Fitting an antibody Fv to a DjlA N-terminal domain protein

A site that mixes acidic side chains, aromatic rings and an oily helical patch poses a chemical problem: a binder must cover nonpolar surface without stranding polar groups away from water. Here that site belongs to a bacterial co-chaperone DjlA N-terminal domain-containing protein, and the binder is an antibody Fv.

Target sequence: MNDFVTNWTKDELKAYIMIFCSHADFNESKAEKAYIKSKIKDLDLQQIHREFDKDNDYQSIQKIRSSLSSLNYNPEELETLITEIKELFMVDGHIDTLEHNLLLGLKHILKDP

Starting Fv: VH: QVQLQESGPGLVKPSETLSLTCTVSGFSVSGFSLHWVRQAPGKGLEWLGVIKVFGLTLYNTPFTSRLTISVDTSKNQFSLKLSSVTAADTAVYYCARHDGKALEHWGQGTLVTVSS VL: EIVLTQSPDFQSVTPKEKVTITCRASQSVGSYLHWYQQKPDQSPKLLIKHATTLQSGIPSRFSGSGSGTDFTLTINSLEAEDAATYYCQQANSRPLTFGQGTKLEIK

Co-folded model of the target and the binder:
């Protein structure tokens, strides 16, 4: 219950989600790192990345769900977030089947936290 | 009290399909990245593949045409099927849960021998 | 594919000595390198994650160092129960790969 409560801002949550997505195939590219930095300015991404590095997938999903609940995203904010995740996947030129399925799963979690 | 346990036939004939099941307890298969790793007798560890959250699979390149990893959430199990086996597929097969970007929880392993 | 080359392949060691095992990656893995211990007839056991982080429950005589391509596992003051095979493993890029292993035996 309290194990997954975060004190993240919306920008910190976005950074965390993007880092989670960029490691879907164990390979965070330089292009993906640059994209994340371009979307989340004035934030210590190394601190968020260190937290992600300590989390397993279950912990990551629970933290994302908990933060979405506490931050009260409206539908427009959720669609913007989903669009940015899709752009992250496109930074290397296309969305493959793995990225497409991850995007579908994340849309489900983001719209029904 | 996370536990993983491999099960399946110990002997498989060449050209047939090797099928293994990993039964887990202390966590839900749907929430974690779950790996298969094998070790031929007297040899090192070889990563086979992973099934991640949302059913995403990644396979080691030599196995992409022969390997299927799947999950059964109702039974809290995940499984491996390796088709067209040869003697080179004789190994101890481990299931493992990824934790903190490393394989922290492992099953005890099951030996599969491919022989006529 | 990233090849991990461990050195030495085998070492016979005396208790209480310092043991150093190296792992060299064919290309940078950042800090995404892990160390496992495997005793005969047992499954691998995680020792060190992310190059330097000691796993909970592992004795403090184990430590890891390095980043990029060159990594070291150190056992300060070897104990008899440390006789095992040690593997490095990278998780930077798929396919995930292991080193060939380093077998330690007690003299």

Every structure and binding outcome here is computed, and none is measured. Numbering is sequential along each chain and follows no antibody scheme. Binder residues are marked VH or VL, and unmarked residues are the target's. Each step mutates the template, the best design so far, and is compared with it.

Q: Does VH L56D weaken or strengthen the association with the target?

A: It is predicted to weaken it. This CDR-H2 leucine rests against target L98, N101 and L102, whereas the aspartate variant cannot be placed reliably. A carboxylate is probably a poor substitute for hydrocarbon beside the target's leucines.

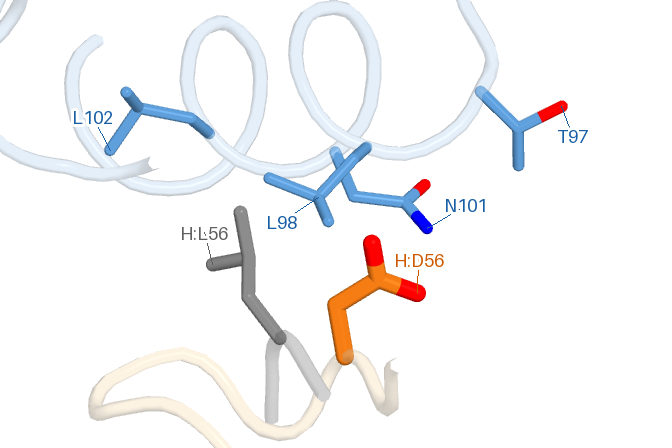
VH L56D near target L98, N101 and L102, with the old side chain gray, the new one orange and target residues blue. The close-ups each come from a single predicted structure, whose polar contacts are dashed; the text goes by what most predictions agree on, which may be fewer bonds.

Q: Does VL S93G leave binding intact?

A: No, predicted binding suffers. The CDR-L3 serine forms a backbone-to-backbone hydrogen bond with target F26. Glycine could make the same bond, so added loop flexibility may be the cost, though the variant has no dependable pose to show it.

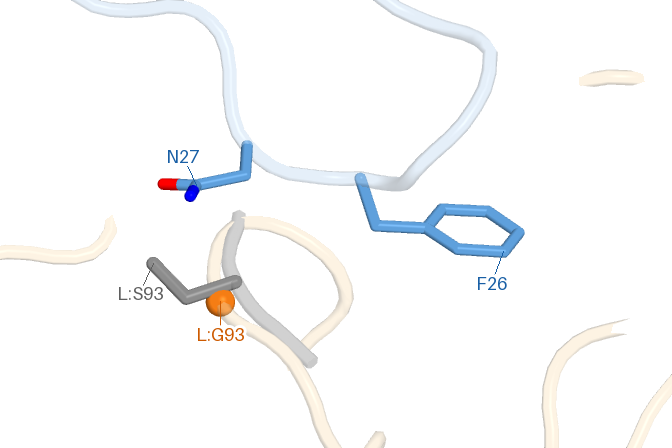
VL S93G beside target F26 and N27.

Q: Is this binder improved by VH V50Y?

A: It appears not; modelled binding worsens. The CDR-H2 valine lies against target F26. The much larger tyrosine may crowd that ring, but its placement is uncertain.

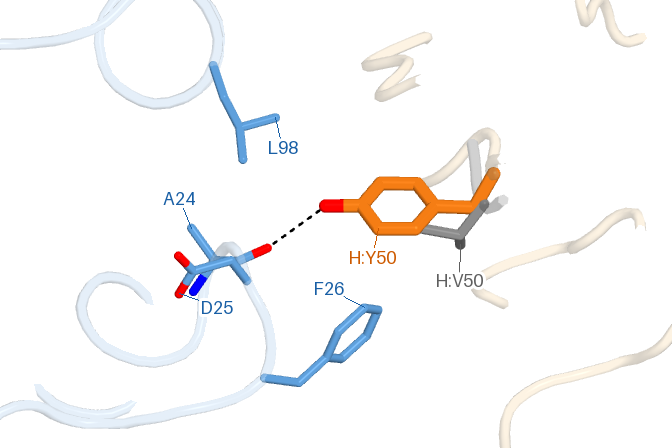
VH V50Y with target A24, D25, F26 and L98.

Q: Is VH L58I + VL L96F likely to make the binder stickier?

A: No, it is expected to be less sticky. VH L58 in CDR-H2 contacts target D25, F26 and L98, and VL L96 in CDR-L3 also meets F26. Both mutations keep nonpolar character but change shape, perhaps spoiling the fit around that ring. The new contacts are unresolved, and neither mutation can be blamed alone.

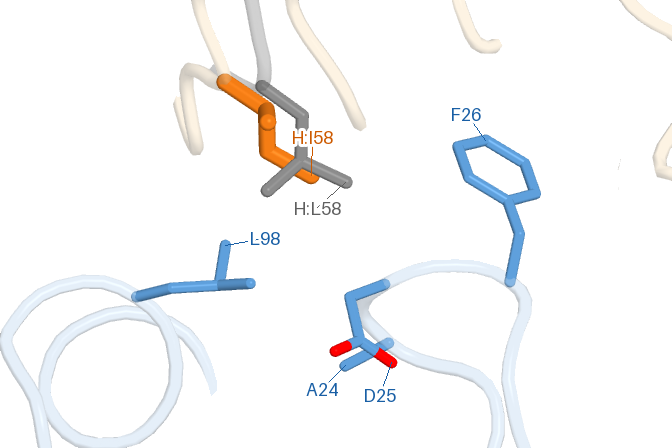
VH L58I near target D25, F26 and L98.

Q: If VH F32V were the only difference from the template, would binding remain the same?

A: No, it is predicted to decrease. The CDR-H1 phenylalanine leans on target N56 and Y58. Valine is plausibly too short to do likewise, although the model settles on no clear arrangement.

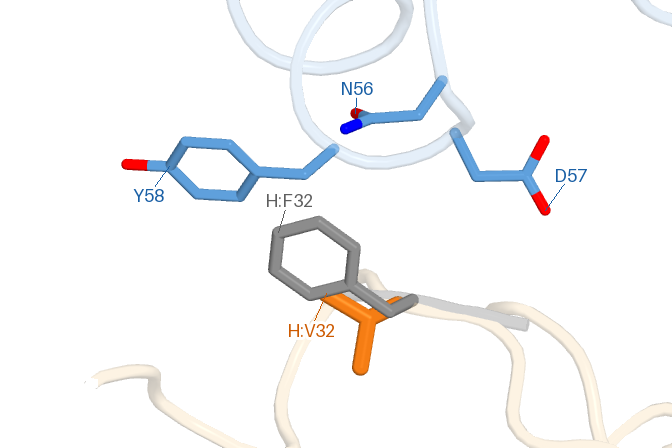
VH F32V beside target N56, D57 and Y58.

Q: Does VH F54L + VL H50K weaken or strengthen the association?

A: The pair weakens it in the prediction. VH F54 in CDR-H2 covers target L102, G105, L106 and I109, while VL H50 in CDR-L2 touches D53. Leucine may fill the space over the target's glycine less well than a flat ring. With paired mutations and no trustworthy pose, the cause stays open.

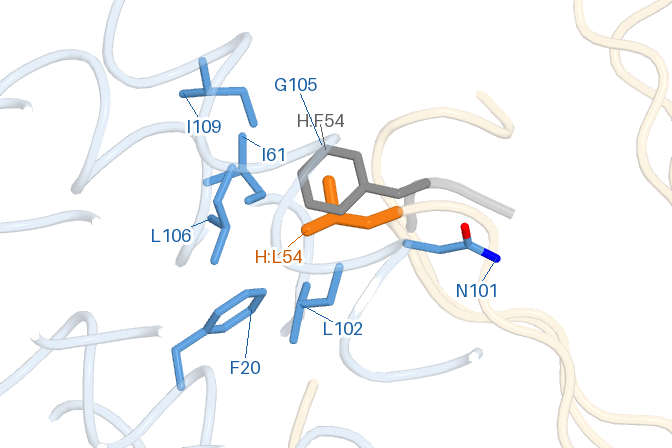
VH F54L, laid onto the earlier design's pose, near target L102, G105, L106 and I109.

Q: Does VH L56Q leave binding intact?

A: No, it impairs computed binding. The leucine's contacts with target L98, N101 and L102 give way to an uncertain arrangement. Glutamine is neutral, which suggests that aspartate's charge is not the whole problem at this position.

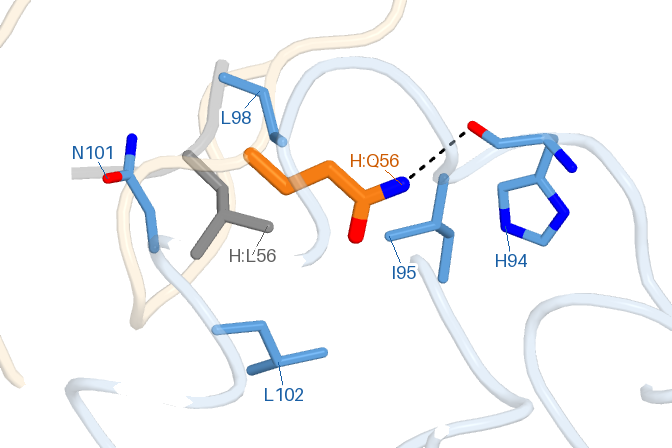
VH L56Q with target L98, N101 and L102.

Q: Is this binder improved by VH L56F + VL A91L?

A: It appears not; predicted binding declines. VH L56 sits on the target's leucine patch, and VL A91 in CDR-L3 only grazes target F26. Both replacements add bulk, but the variant cannot be docked with confidence, and either could be responsible.

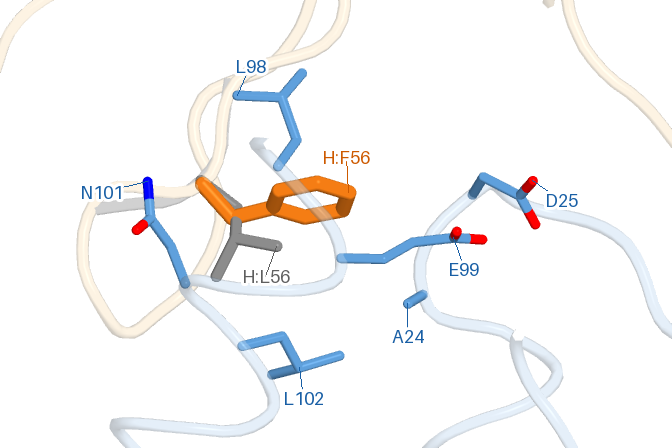
VH L56F near target A24, D25, L98 and L102.

Q: Is VH L56F alone likely to make the binder stickier?

A: No, it is predicted to be less sticky. Its pose is again uncertain. Hydrophobicity seems insufficient against target L98, N101 and L102, where leucine's size and shape probably matter too. The starting design remains the template.

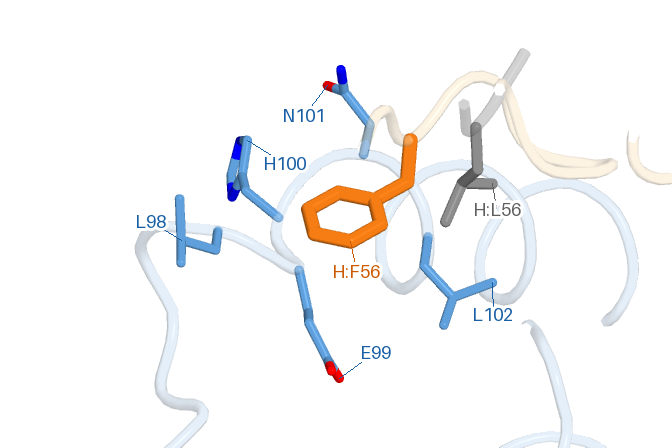
VH L56F beside target L98, N101 and L102.

Q: If VH F32Y were the only difference from the template, would binding remain the same?

A: No, it is predicted to increase. Tyrosine keeps the ring's contacts with target N56 and Y58, and VH V53 now reaches target D57. The hydroxyl shows no hydrogen bond to the target, so it may simply suit these polar surroundings or adjust how the loops sit. VH F32Y joins the template.

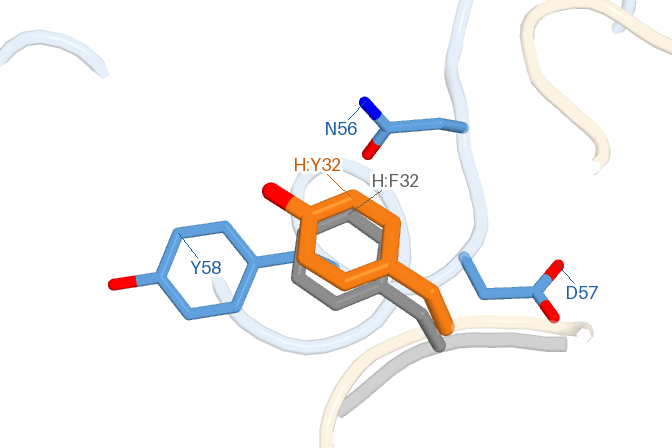
VH F32Y with target N56, D57 and Y58.

Q: Does VH G31W weaken or strengthen the association?

A: It greatly weakens the modelled association. The backbone of this CDR-H1 glycine hydrogen-bonds to that of target Y58. Tryptophan yields no reliable pose, and may obstruct that close approach or disfavor the loop shape that glycine allows.

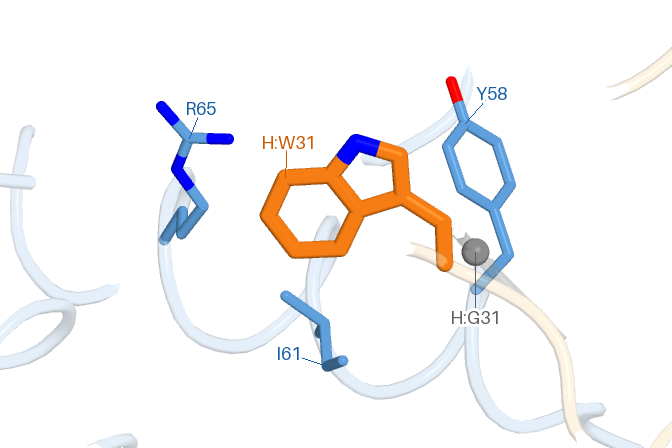
VH G31W near target Y58, I61 and R65.

Q: Does VL Y32R leave binding intact?

A: No, predicted binding falls sharply. In the starting design, this CDR-L1 tyrosine hydrogen-bonds to target H23 and D53. Arginine could in principle pair with D53, but no credible complex emerges, so on this template its charge apparently does not make up for the tyrosine.

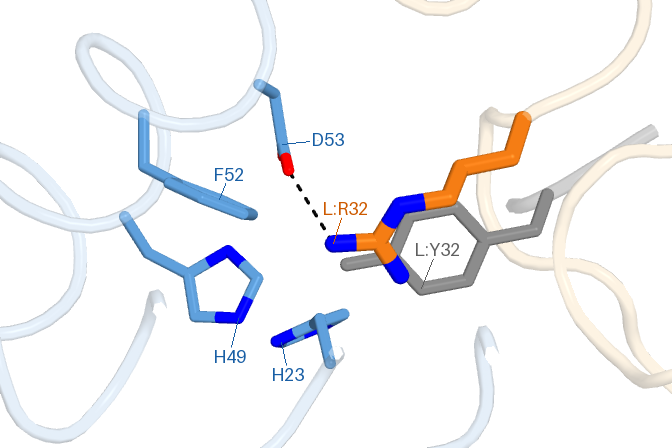
VL Y32R with target H23, H49, F52 and D53.

Q: Is this binder improved by VH H98M?

A: It appears so, as computed binding rises. At this CDR-H3 position both histidine and methionine press against target F26. A flexible, nonpolar thioether probably conforms to the ring better than a polar imidazole does. VH H98M is carried forward.

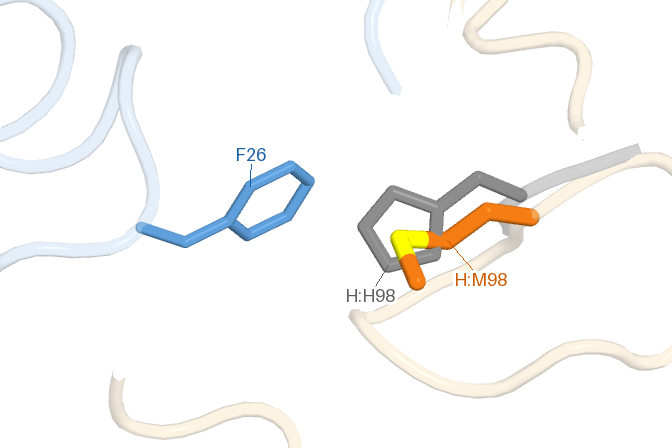
VH H98M beside target F26.

Q: Is VH V53N likely to make the binder stickier?

A: No, it is expected to be less sticky. The CDR-H2 valine rests on target D57, and asparagine trades that packing for a hydrogen bond, while VL R94 loses its packing against target D25. The new bond may not repay the cost of stripping water from the amide.

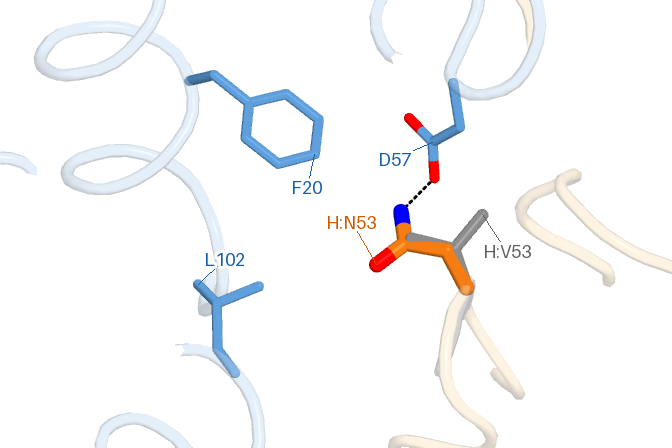
VH V53N near target F20, D57 and L102.

Q: If VL Y32R were the only difference from the present template, would binding remain the same?

A: Yes, about the same in the prediction. Tyrosine's hydrogen bond and packing with target D53 vanish, and arginine merely brushes H23 and H49. VL S93 loses its backbone bond to F26, and VL R94 its salt bridge and packing with D25. However, VH K101 gains packing on D53 and hydrogen bonds to the backbone of F52 and D55. That may compensate in a way unavailable before VH H98M. The template keeps tyrosine.

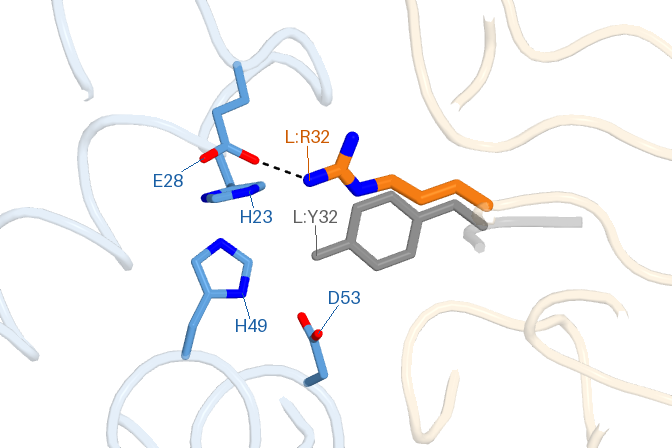
VL Y32R near target H23, E28, H49 and D53.

Q: Does VH L56W weaken or strengthen the association?

A: It is predicted to weaken it severely. In this template the leucine contacts target N101 and L102, while tryptophan lies against A24, D25 and L98 instead. The indole seems too large for the leucine's place, consistent with the phenylalanine result.

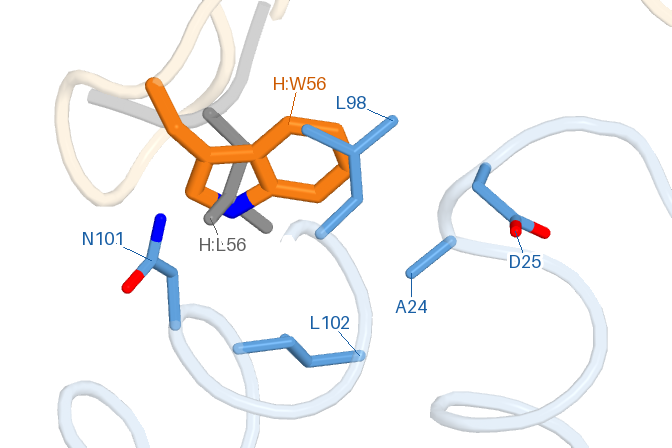
VH L56W with target A24, D25, L98, N101 and L102.

Q: Does VH K52M leave binding intact?

A: Yes, modelled binding is essentially untouched. The CDR-H2 lysine contacts target A24 and forms a salt bridge with D57; methionine only skims these, F26 and L98. VH F54 also parts from I61, and VH L58 from D25 and F26. New hydrogen bonds from VH K101 and VL Y32 to target H23, with VL R94 packing against F26, may offset the losses. The template is unchanged.

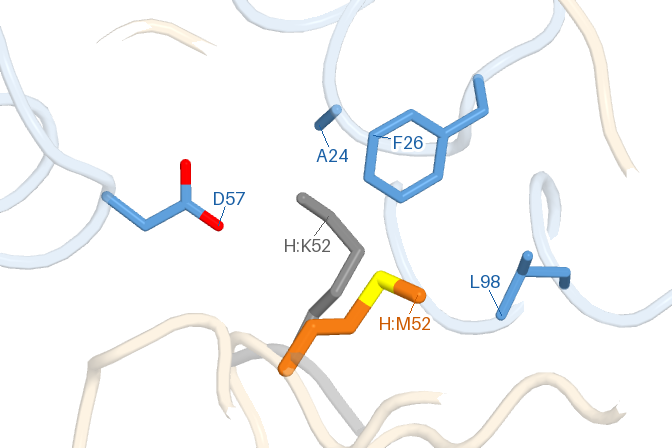
VH K52M beside target A24, F26, D57 and L98.

Q: Is this binder improved by VH K52R + VL R94T?

A: It appears so; predicted binding strengthens. VH R52 keeps the salt bridge to target D57, hydrogen-bonds to the backbone of H23 and A24, and lies against F26, as a broad, flat guanidinium can. In CDR-L3, VL T94 gives up arginine's salt bridge and packing with D25 and its backbone bond to F26, but keeps the bond to the D25 backbone and packs against F26. VH D99 gains a hydrogen bond to N56, and VL S93 exchanges its F26 bond for contact with N27. Neither mutation is tested alone, so the credit belongs to the pair, and both are kept.

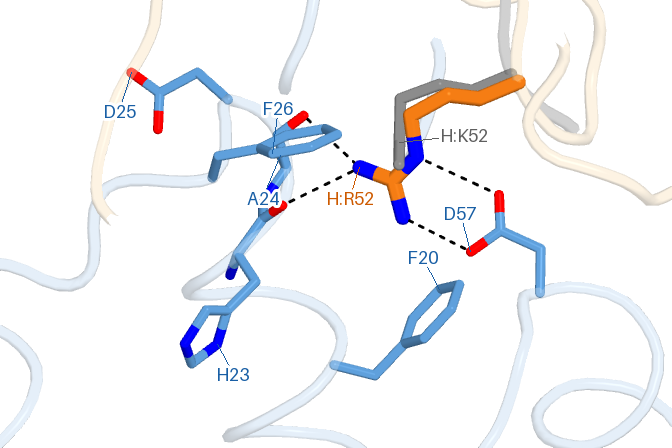
VH K52R with target H23, A24, F26 and D57.

The best design of the series carries VH F32Y + VH K52R + VH H98M + VL R94T. It has a confidently modelled interface and ranks far above the start in predicted binding.

Its sequence: VH: QVQLQESGPGLVKPSETLSLTCTVSGFSVSGYSLHWVRQAPGKGLEWLGVIRVFGLTLYNTPFTSRLTISVDTSKNQFSLKLSSVTAADTAVYYCARMDGKALEHWGQGTLVTVSS VL: EIVLTQSPDFQSVTPKEKVTITCRASQSVGSYLHWYQQKPDQSPKLLIKHATTLQSGIPSRFSGSGSGTDFTLTINSLEAEDAATYYCQQANSTPLTFGQGTKLEIK

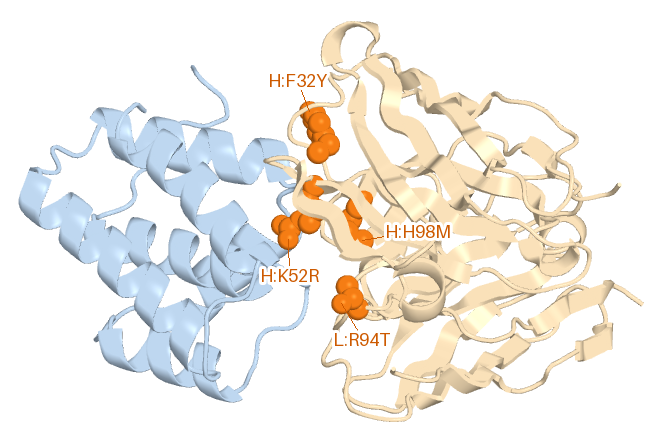
The whole final complex, with the target pale blue, the binder pale orange and side chains that differ from the start as orange spheres.

The predictions favor a close, largely nonpolar fit around target F26, supplied by VH L58, VH M98 and VL L96, with a small valine kept at VH position 50. On the helical patch from L98 to I109, they favor leucine at VH position 56, alongside the ring of VH F54. Near target N56 and Y58 they prefer VH G31 and VH Y32, with VH V53 against D57. The favored polar contacts come from VH R52 together with VL T94, from VH D99 at N56, and from VL Y32 at D53, though that tyrosine's importance depends on the template.

The predictions argue against polar or aromatic replacements for VH L56, bulky rings in place of VH G31 or VH V50, a small side chain at VH position 32, and trading the packing of VH V53 for an amide's hydrogen bond.